Side-chain recognition between a helical minibinder and an HxlR family regulator

The starting design is a 63-residue minibinder that lays two helices against a largely helical surface of its target, an HxlR family transcriptional regulator from Pontibacillus halophilus. All structures and binding effects described here come from computation, not from experimental measurement.

Target sequence: MDATLDVVGGKWNSAILCLLKERESLRTKEIEEAFPTLSRKVLSQCLKSLENKGVIHRKIETGATVKVTYRLSKYGRSLEEVLDTLCTWGQNHMNKE

Starting design: PSLEEEIALVREGKEFARGLIEELREIKRRGKYDPEFVDVVLSIFEDDYEYLSEKLEELEAQQ

Backbone model:
């Protein structure tokens, strides 16, 4: 089950982008909590791919603890209709499983 | 999962990517946004579609 789900990353990419549209920035744990059936392996693959394409930025913040957060790039945030489309598709297909 | 179950999941993912690509291409065609920016997002799902297409051929050859 888990290995086969790794090949359906497009659903997760759209859902993750939609969540980042709504929340501005999120830690990896917060994304995991929003999508409990998403494996850590698939999440890591999705985040790496989205970062490589420049659609999201990874930020390391230091303080009492080291925090790694993700947010939409200026590019991604500017494409309102694209993000709305991703939200519609992500919601529809996540609900269907 | 069984081979049949794996094929079904890959087909589902491929159809998801195809439908989304069609919607994004229509947004690009309307010209409201810089096409280079839309292409960045398109590339995410076009890469996924290509990968899943190759995976599907591989799985179907095992039947």
């Amino acid at each position: 089950m888990d290995a086969t789900l790794d090949v359906v990353g497009g659903k997760w990419n759209s859902a993750i982008l939609c969540l980042l549209k709504e929340r501005e920035s999120l830690r990896t744990k917060e994304i995991e909590e929003a999508f409990p059936t998403l494996s850590r392996k698939v999440l890591s693959q999705c985040l790496k791919s989205l970062e490589n394409k420049g659609v999201i930025h990874r930020k390391i913040e230091t303080g009492a603890t080291v925090k790694v957060t993700y947010r939409l790039s200026k590019y991604g945030r500017s494409l309102e209709e694209v993000l709305d489309t991703l939200c519609t598709w992500g919601q529809n297909h996540m609900n269907k499983e | 999962p069984s081979l049949e179950e794996e094929i079904a999941l890959v087909r589902e993912g491929k159809e998801f990517a195809r439908g989304l690509i069609e919607e994004l291409r229509e947004i690009k065609r309307r010209g409201k946004y810089d096409p280079e920016f839309v292409d960045v997002v398109l590339s995410i799902f076009e890469d996924d579609y290509e990968y899943l297409s190759e995976k599907l051929e591989e799985l179907e050859a095992q039947q």

From the binder's first helix, Phe16, Leu20 and Glu23 gather around target Trp89, while Leu24 and Ile27 meet target Val82. From the second, Phe37 rests against target Tyr75 and Leu79, Ile44 reaches toward target Leu50, and Phe45 covers target Gly10, Asn13, Ser14 and Leu86. Salt bridges join binder Glu12, Arg30 and Asp47 to target Lys11, Glu81 and Lys53, respectively. Every mutation is in the binder, and each mutant is made from, and compared with, the best design so far, called the parent.

1. P1S, E6M and F37D together leave computed binding about level. Binder position 1, at the chain's tip, has no lasting contact either way. Met6 reaches target Met1 and Leu5, which Glu6 did not engage. Asp37 gives up the phenylalanine's contact with target Leu79 but stays against Tyr75 and adds a backbone hydrogen bond to it. Gains and losses may cancel, and the parent stays.

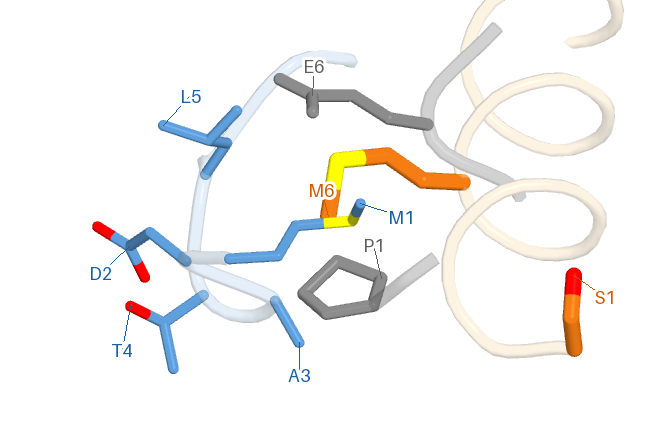
E6M and P1S with target Met1 through Leu5, with old side chains in gray, new ones in orange and target residues in blue. Dashes in these pictures mark polar contacts in a single prediction; a bond that most other predictions lack is treated as absent in the text.

2. F37I, S43Y and I44Y are predicted to diminish binding sharply. No reliable pose emerges for these second-helix mutations. In the parent, Phe37 meets target Tyr75 and Leu79, Ser43 grazes target Lys53, and Ile44 fits among target Asn13, Leu50, Lys53 and Val55. A tyrosine may be too large for that last niche, though the three mutations cannot be separated.

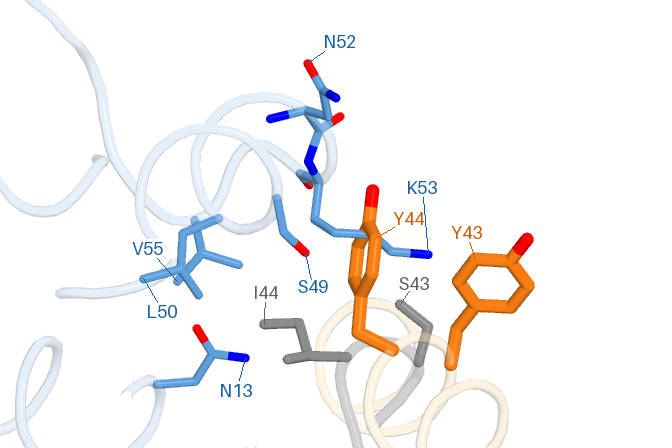
I44Y and S43Y, laid onto the parent's pose, near target Asn13, Leu50, Lys53 and Val55.

3. The mutant carrying E6Y, L20I and S43M scores below the parent. Its placement is uncertain. Of the residues replaced, only Leu20 has substantial contacts, with target Leu86 and Trp89. Isoleucine branches closer to the backbone and might fit there less well, but the larger side chains at 6 and 43 could also contribute.

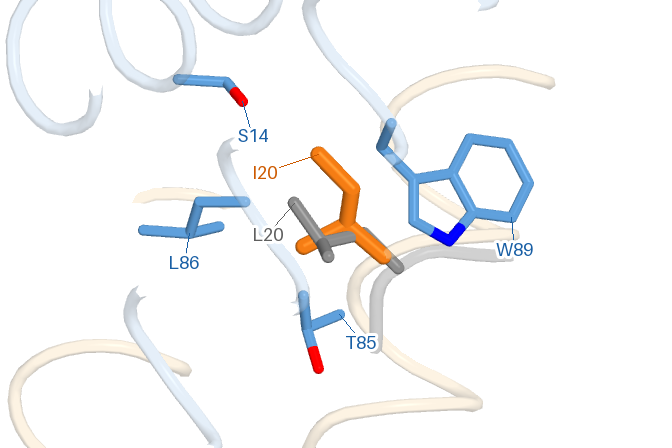
L20I beside target Ser14, Thr85, Leu86 and Trp89.

4. With E12Q, the predicted effect is negligible. Replacing the carboxylate with a neutral amide removes the salt bridge to target Lys11, and Gln12 finds no lasting partner. The ion pair apparently adds little, perhaps because water solvates both charges well when they are apart. The parent is kept.

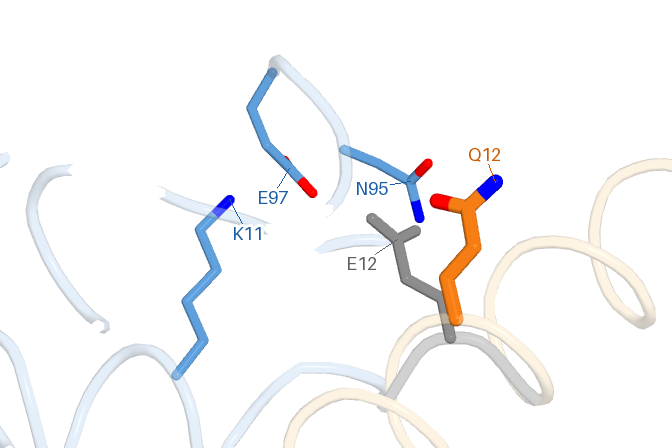
E12Q with target Lys11, Asn95 and Glu97.

5. L24K and R30E send computed binding far down. The mutant cannot be placed with confidence, but the parent suggests two liabilities in the first helix. Lysine brings a charge where Leu24 touches nonpolar target Val82, and glutamate puts a like charge where Arg30 pairs with target Glu81. Either could be responsible.

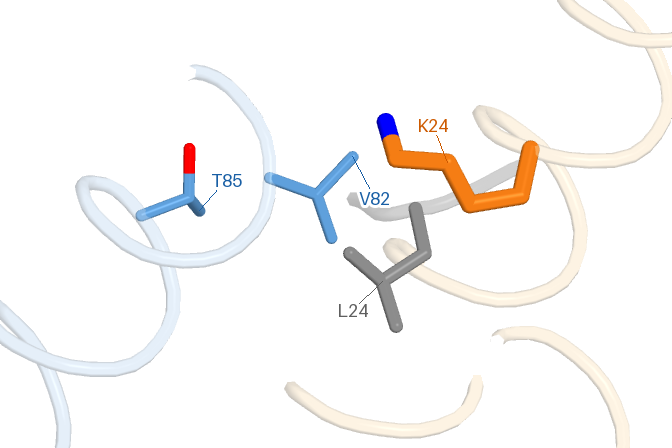
L24K next to target Val82 and Thr85.

6. F16Y, V41I and F45L give a mutant predicted to bind much worse. Conservative as they look, they leave no dependable pose. Phe16 gains a hydroxyl amid target Gly10, Lys11, Ser14, Trp89 and His93; Val41 grows beside target Val82; and Phe45 loses its ring near target Gly10 and Leu86. This region may demand a close match in shape.

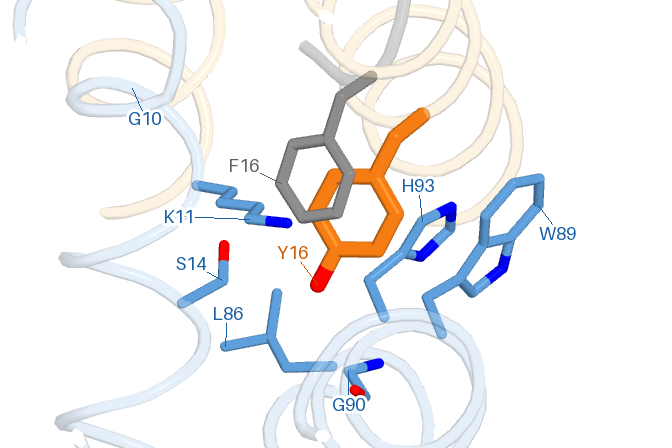
F16Y among target Gly10, Lys11, Ser14, Trp89 and His93.

7. For V10A with V41S, the predicted effect is strongly negative. The binding geometry is left unresolved. In the parent, Val10 only brushes target Val7, whereas Val41 sits against target Val82. Putting a small polar serine into that nonpolar contact is the likelier cause, although neither mutation is tested alone.

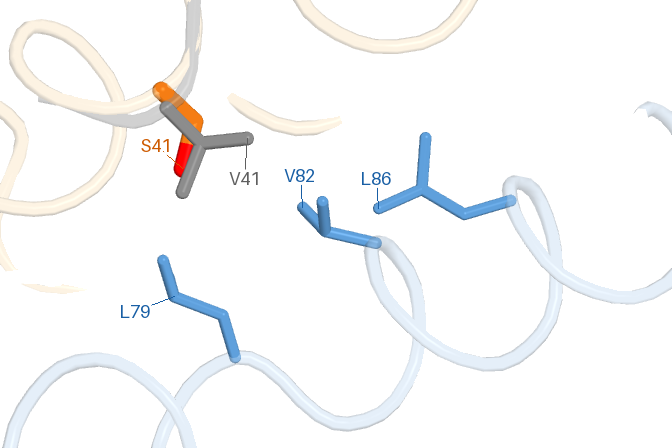
V41S with target Leu79, Val82 and Leu86.

8. The pair L20W and Y33H scores far below the parent. The model settles on no trustworthy arrangement. An indole may overfill the space Leu20 occupies against target Leu86 and Trp89. In the binder's connecting loop, the shorter histidine may fail to reproduce Tyr33's contact with target Leu79 and its hydrogen bond to the backbone of target Glu81.

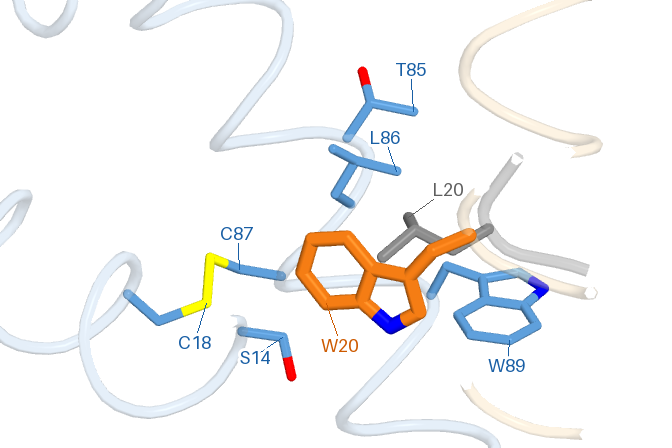
L20W near target Ser14, Thr85, Leu86 and Trp89.

9. Combining L24I, I27V and F45L is predicted to diminish binding greatly. All three positions remain hydrophobic, yet the pose becomes uncertain. Two mutations reshape the first helix where it meets target Glu81 and Val82, and the third removes the ring over target Gly10 and Leu86. F45L also appears in mutant 6, which makes it a suspect without isolating it.

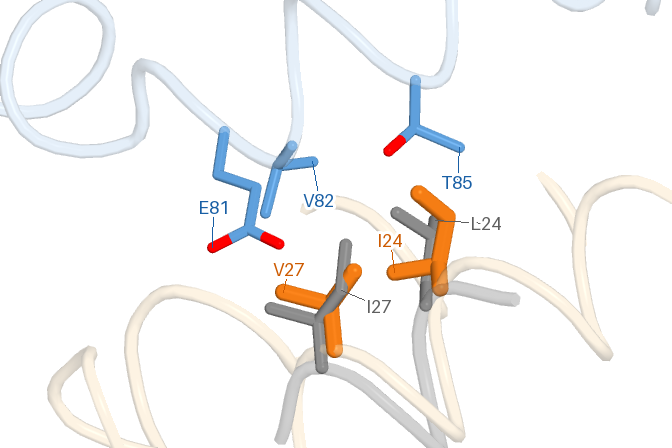
I27V and L24I facing target Glu81, Val82 and Thr85.

10. E12S scores about even with the parent. Serine replaces the salt bridge to target Lys11 with a hydrogen bond. Taken with E12Q, this suggests that binder position 12 needs neither a negative charge nor a long side chain. The mutation is not retained.

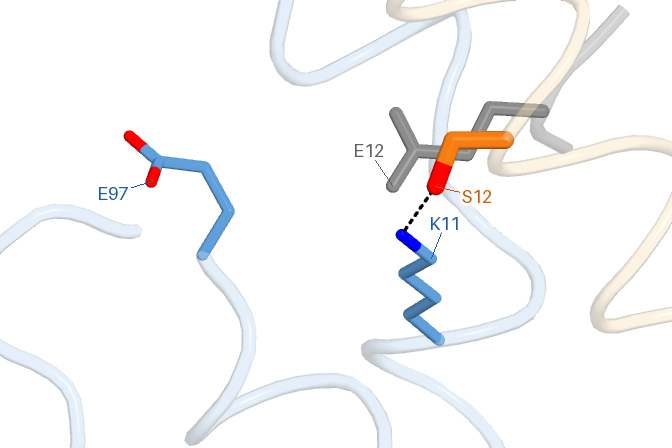
E12S with target Lys11 and Glu97.

11. E23R and V40I are predicted to boost binding. The partners stay the same: Arg23 lies against target Thr85 and Trp89, and Ile40, on the second helix, against target Lys53. Arginine can form a cation–π interaction with an indole, and isoleucine offers more surface to a lysine's hydrocarbon stem. Either might explain the gain, and both pass into the new parent.

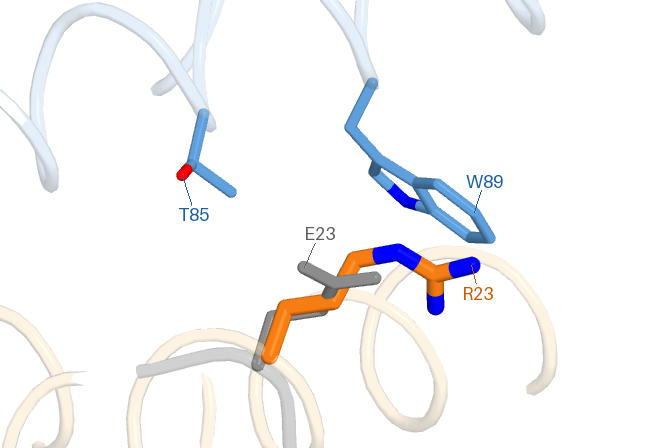
E23R alongside target Thr85 and Trp89.

12. With E6V, F16L and Y51F, computed binding goes down steeply. No convincing complex is obtained. In the parent, Glu6 skims target Thr4 and Tyr51 rests on target Val7, while Phe16 spans target Gly10, Lys11, Ser14, Trp89, Gly90 and His93. Leucine probably cannot fill so broad a site, though the other mutations may share the cost.

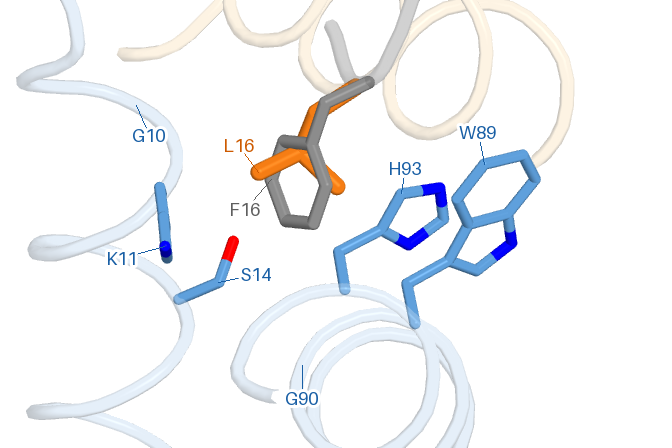
F16L among target Gly10, Lys11, Ser14, Trp89, Gly90 and His93.

13. The A17D mutant is predicted to bind better. Ala17, in the first helix, has no lasting contact with the target, and Asp17 makes only a glancing one with target Gly10. The gain belongs to this single mutation, but so light a touch does not explain it. Asp17 is carried forward.

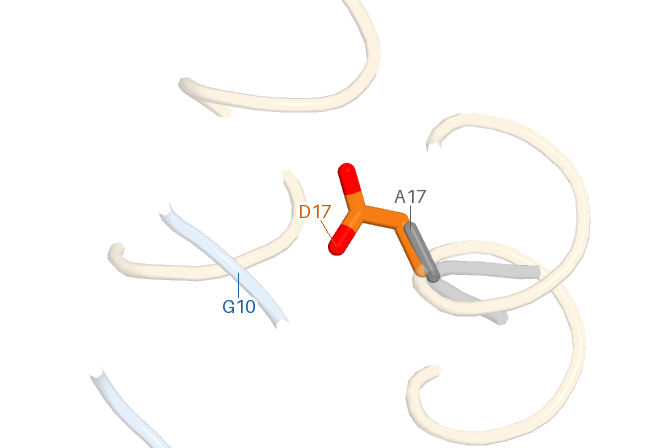
A17D near target Gly10.

14. E12D with I27L has a large negative predicted effect. Asp12 keeps the salt bridge to target Lys11 and adds a hydrogen bond to target His93. Leu27, however, only grazes target Glu81 and Val82, where isoleucine sat firmly. Binder Leu24, Arg30 and Tyr33 also lose their contacts with target Val82, Glu81 and Leu79, respectively. Since position 12 tolerates other changes, I27L more plausibly loosens this end of the interface.

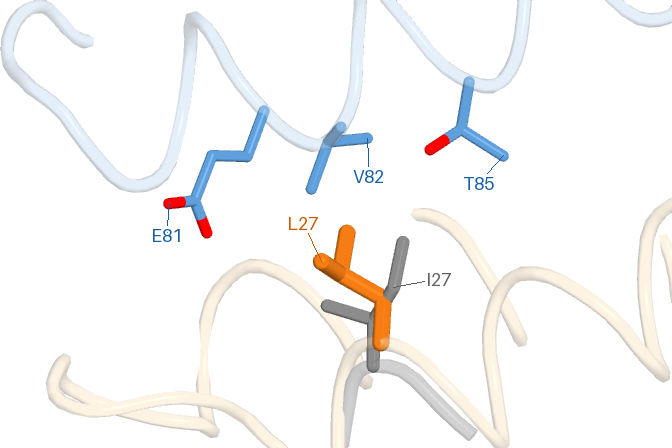
I27L opposite target Glu81, Val82 and Thr85.

15. F37W and D48L leave predicted binding essentially unchanged. Trp37 covers target Tyr75 and Leu79 as phenylalanine did. Leu48 cannot make the aspartate's hydrogen bond to the backbone of target Gly10 and only skirts that region, while binder Phe45 regains contact with target Asn13. There seems to be room for a larger ring at 37, but the parent stands.

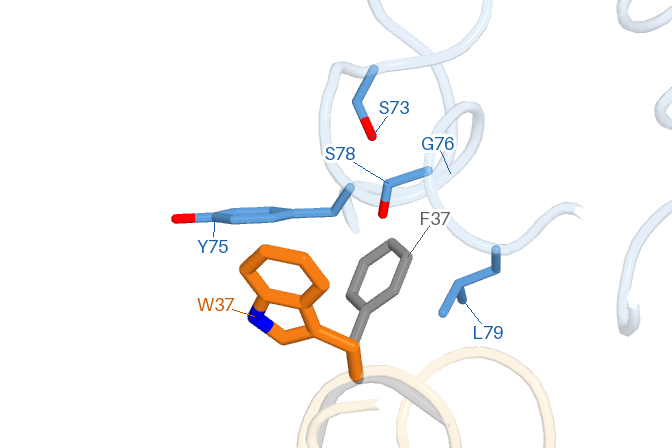
F37W with target Tyr75, Ser78 and Leu79.

16. Computed binding goes down with V38L and D48N. Val38 lightly touches target Leu79, whereas the longer Leu38 reaches target Val82, and binder Val41 loses its own contact there. Asn48 gives up the hydrogen bond to target Gly10. Mutant 15 loses that bond with no net penalty, so displacement of Val41 is the more likely explanation.

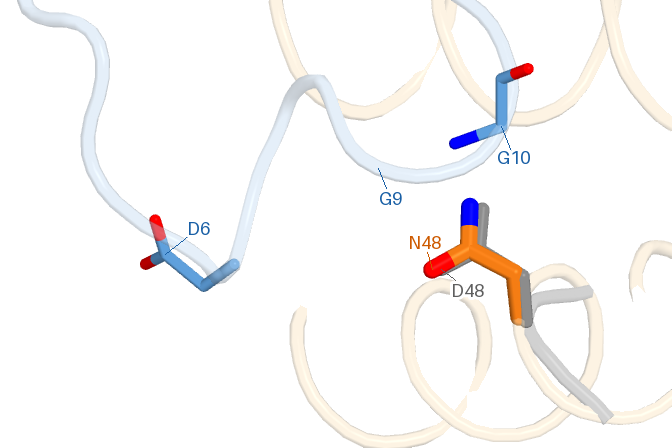
D48N near target Asp6, Gly9 and Gly10.

17. The triple mutant G13N, D48G and Y51A scores above the parent. The new residues make only light contacts: binder Asn13 with target Leu5, Val8 and Lys11, Gly48 with target Gly9 and Gly10, and Ala51 with target Val7. Binder Asp17 now hydrogen-bonds to the backbone of target Gly10, as Asp48 did before, and binder Leu52 settles against target Val8 and Gly9. The Glu12 salt bridge and Phe16's contact with target Gly10 disappear. Smaller residues at 48 and 51 may let this target loop nestle differently, and all three mutations are adopted.

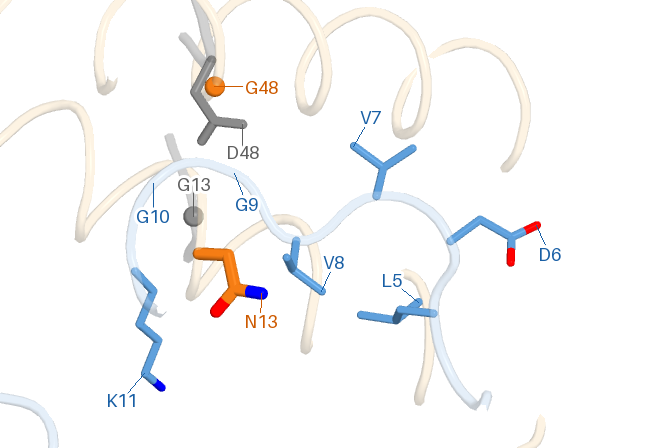
D48G and G13N along the target segment from Leu5 to Lys11.

18. E57R makes no appreciable difference to computed binding. Neither glutamate nor arginine engages the target from this site late in the second helix, which is consistent with a harmless charge reversal. The parent remains.

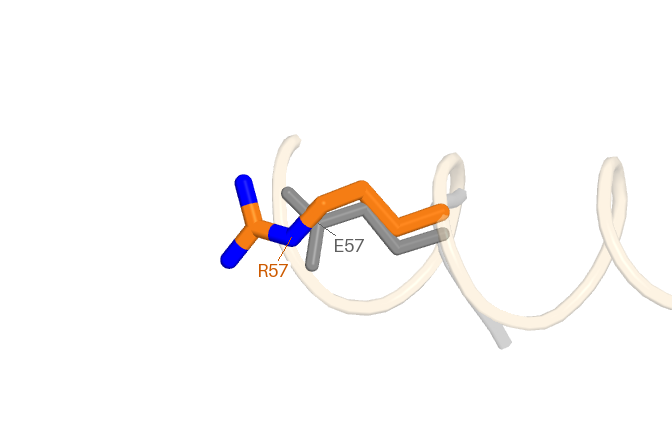
E57R, with no target residue close enough to be drawn.

19. F45S is predicted to diminish binding severely. Phe45 lies against target Gly10, Ser14 and Leu86, and serine keeps none of these contacts. A new contact between binder Ile27 and target Thr85 does not compensate. This lone mutation implicates the bulky nonpolar ring directly, in agreement with the poor scores of both mutants containing F45L.

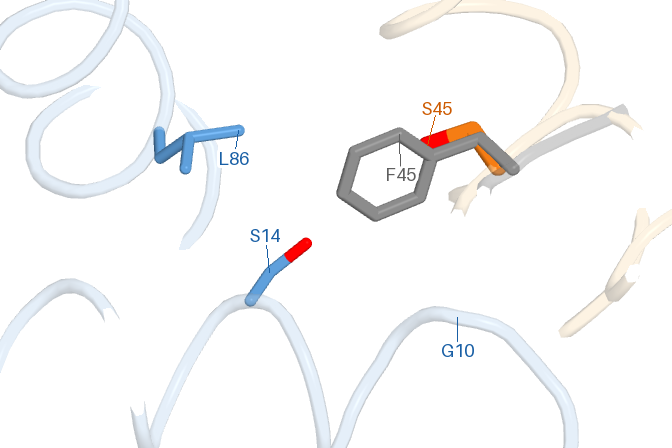
F45S with target Gly10, Ser14 and Leu86.

The best design overall is mutant 17, which carries G13N, A17D, E23R, V40I, D48G and Y51A. It is predicted to bind far better than the starting design, and its interface is modelled with confidence.

Final design: PSLEEEIALVRENKEFDRGLIERLREIKRRGKYDPEFVDIVLSIFEDGYEALSEKLEELEAQQ

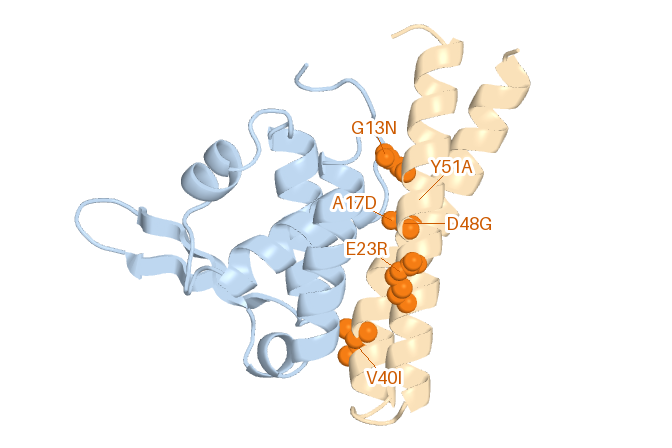
The whole final complex, with the target in pale blue, the binder in pale orange and side chains that differ from the start as orange spheres.

For this target, the predictions favor a closely fitted nonpolar center. The clearest requirement is binder Phe45 against target Gly10, Ser14 and Leu86. Combined mutations also support keeping Phe16 and Leu20 at target Trp89, Leu24, Ile27 and Val41 around target Val82, and Ile44 by target Leu50. Around this center, the best model uses binder Asp17 to bond with the target Gly10 backbone, Arg23 against target Trp89, Ile40 against target Lys53, and small residues at 48 and 51, with Leu52 against target Val7, Val8 and Gly9. It retains binder Arg30 and Tyr33 at target Glu81, and binder Asp47 at target Lys53.

Binder positions 12 and 57 appear permissive, and 37 accommodates more than one kind of side chain. The predictions argue against shrinking Phe45, placing polar or charged groups against target Val82, crowding the central contacts, or assuming that one hydrophobic side chain can stand in for another.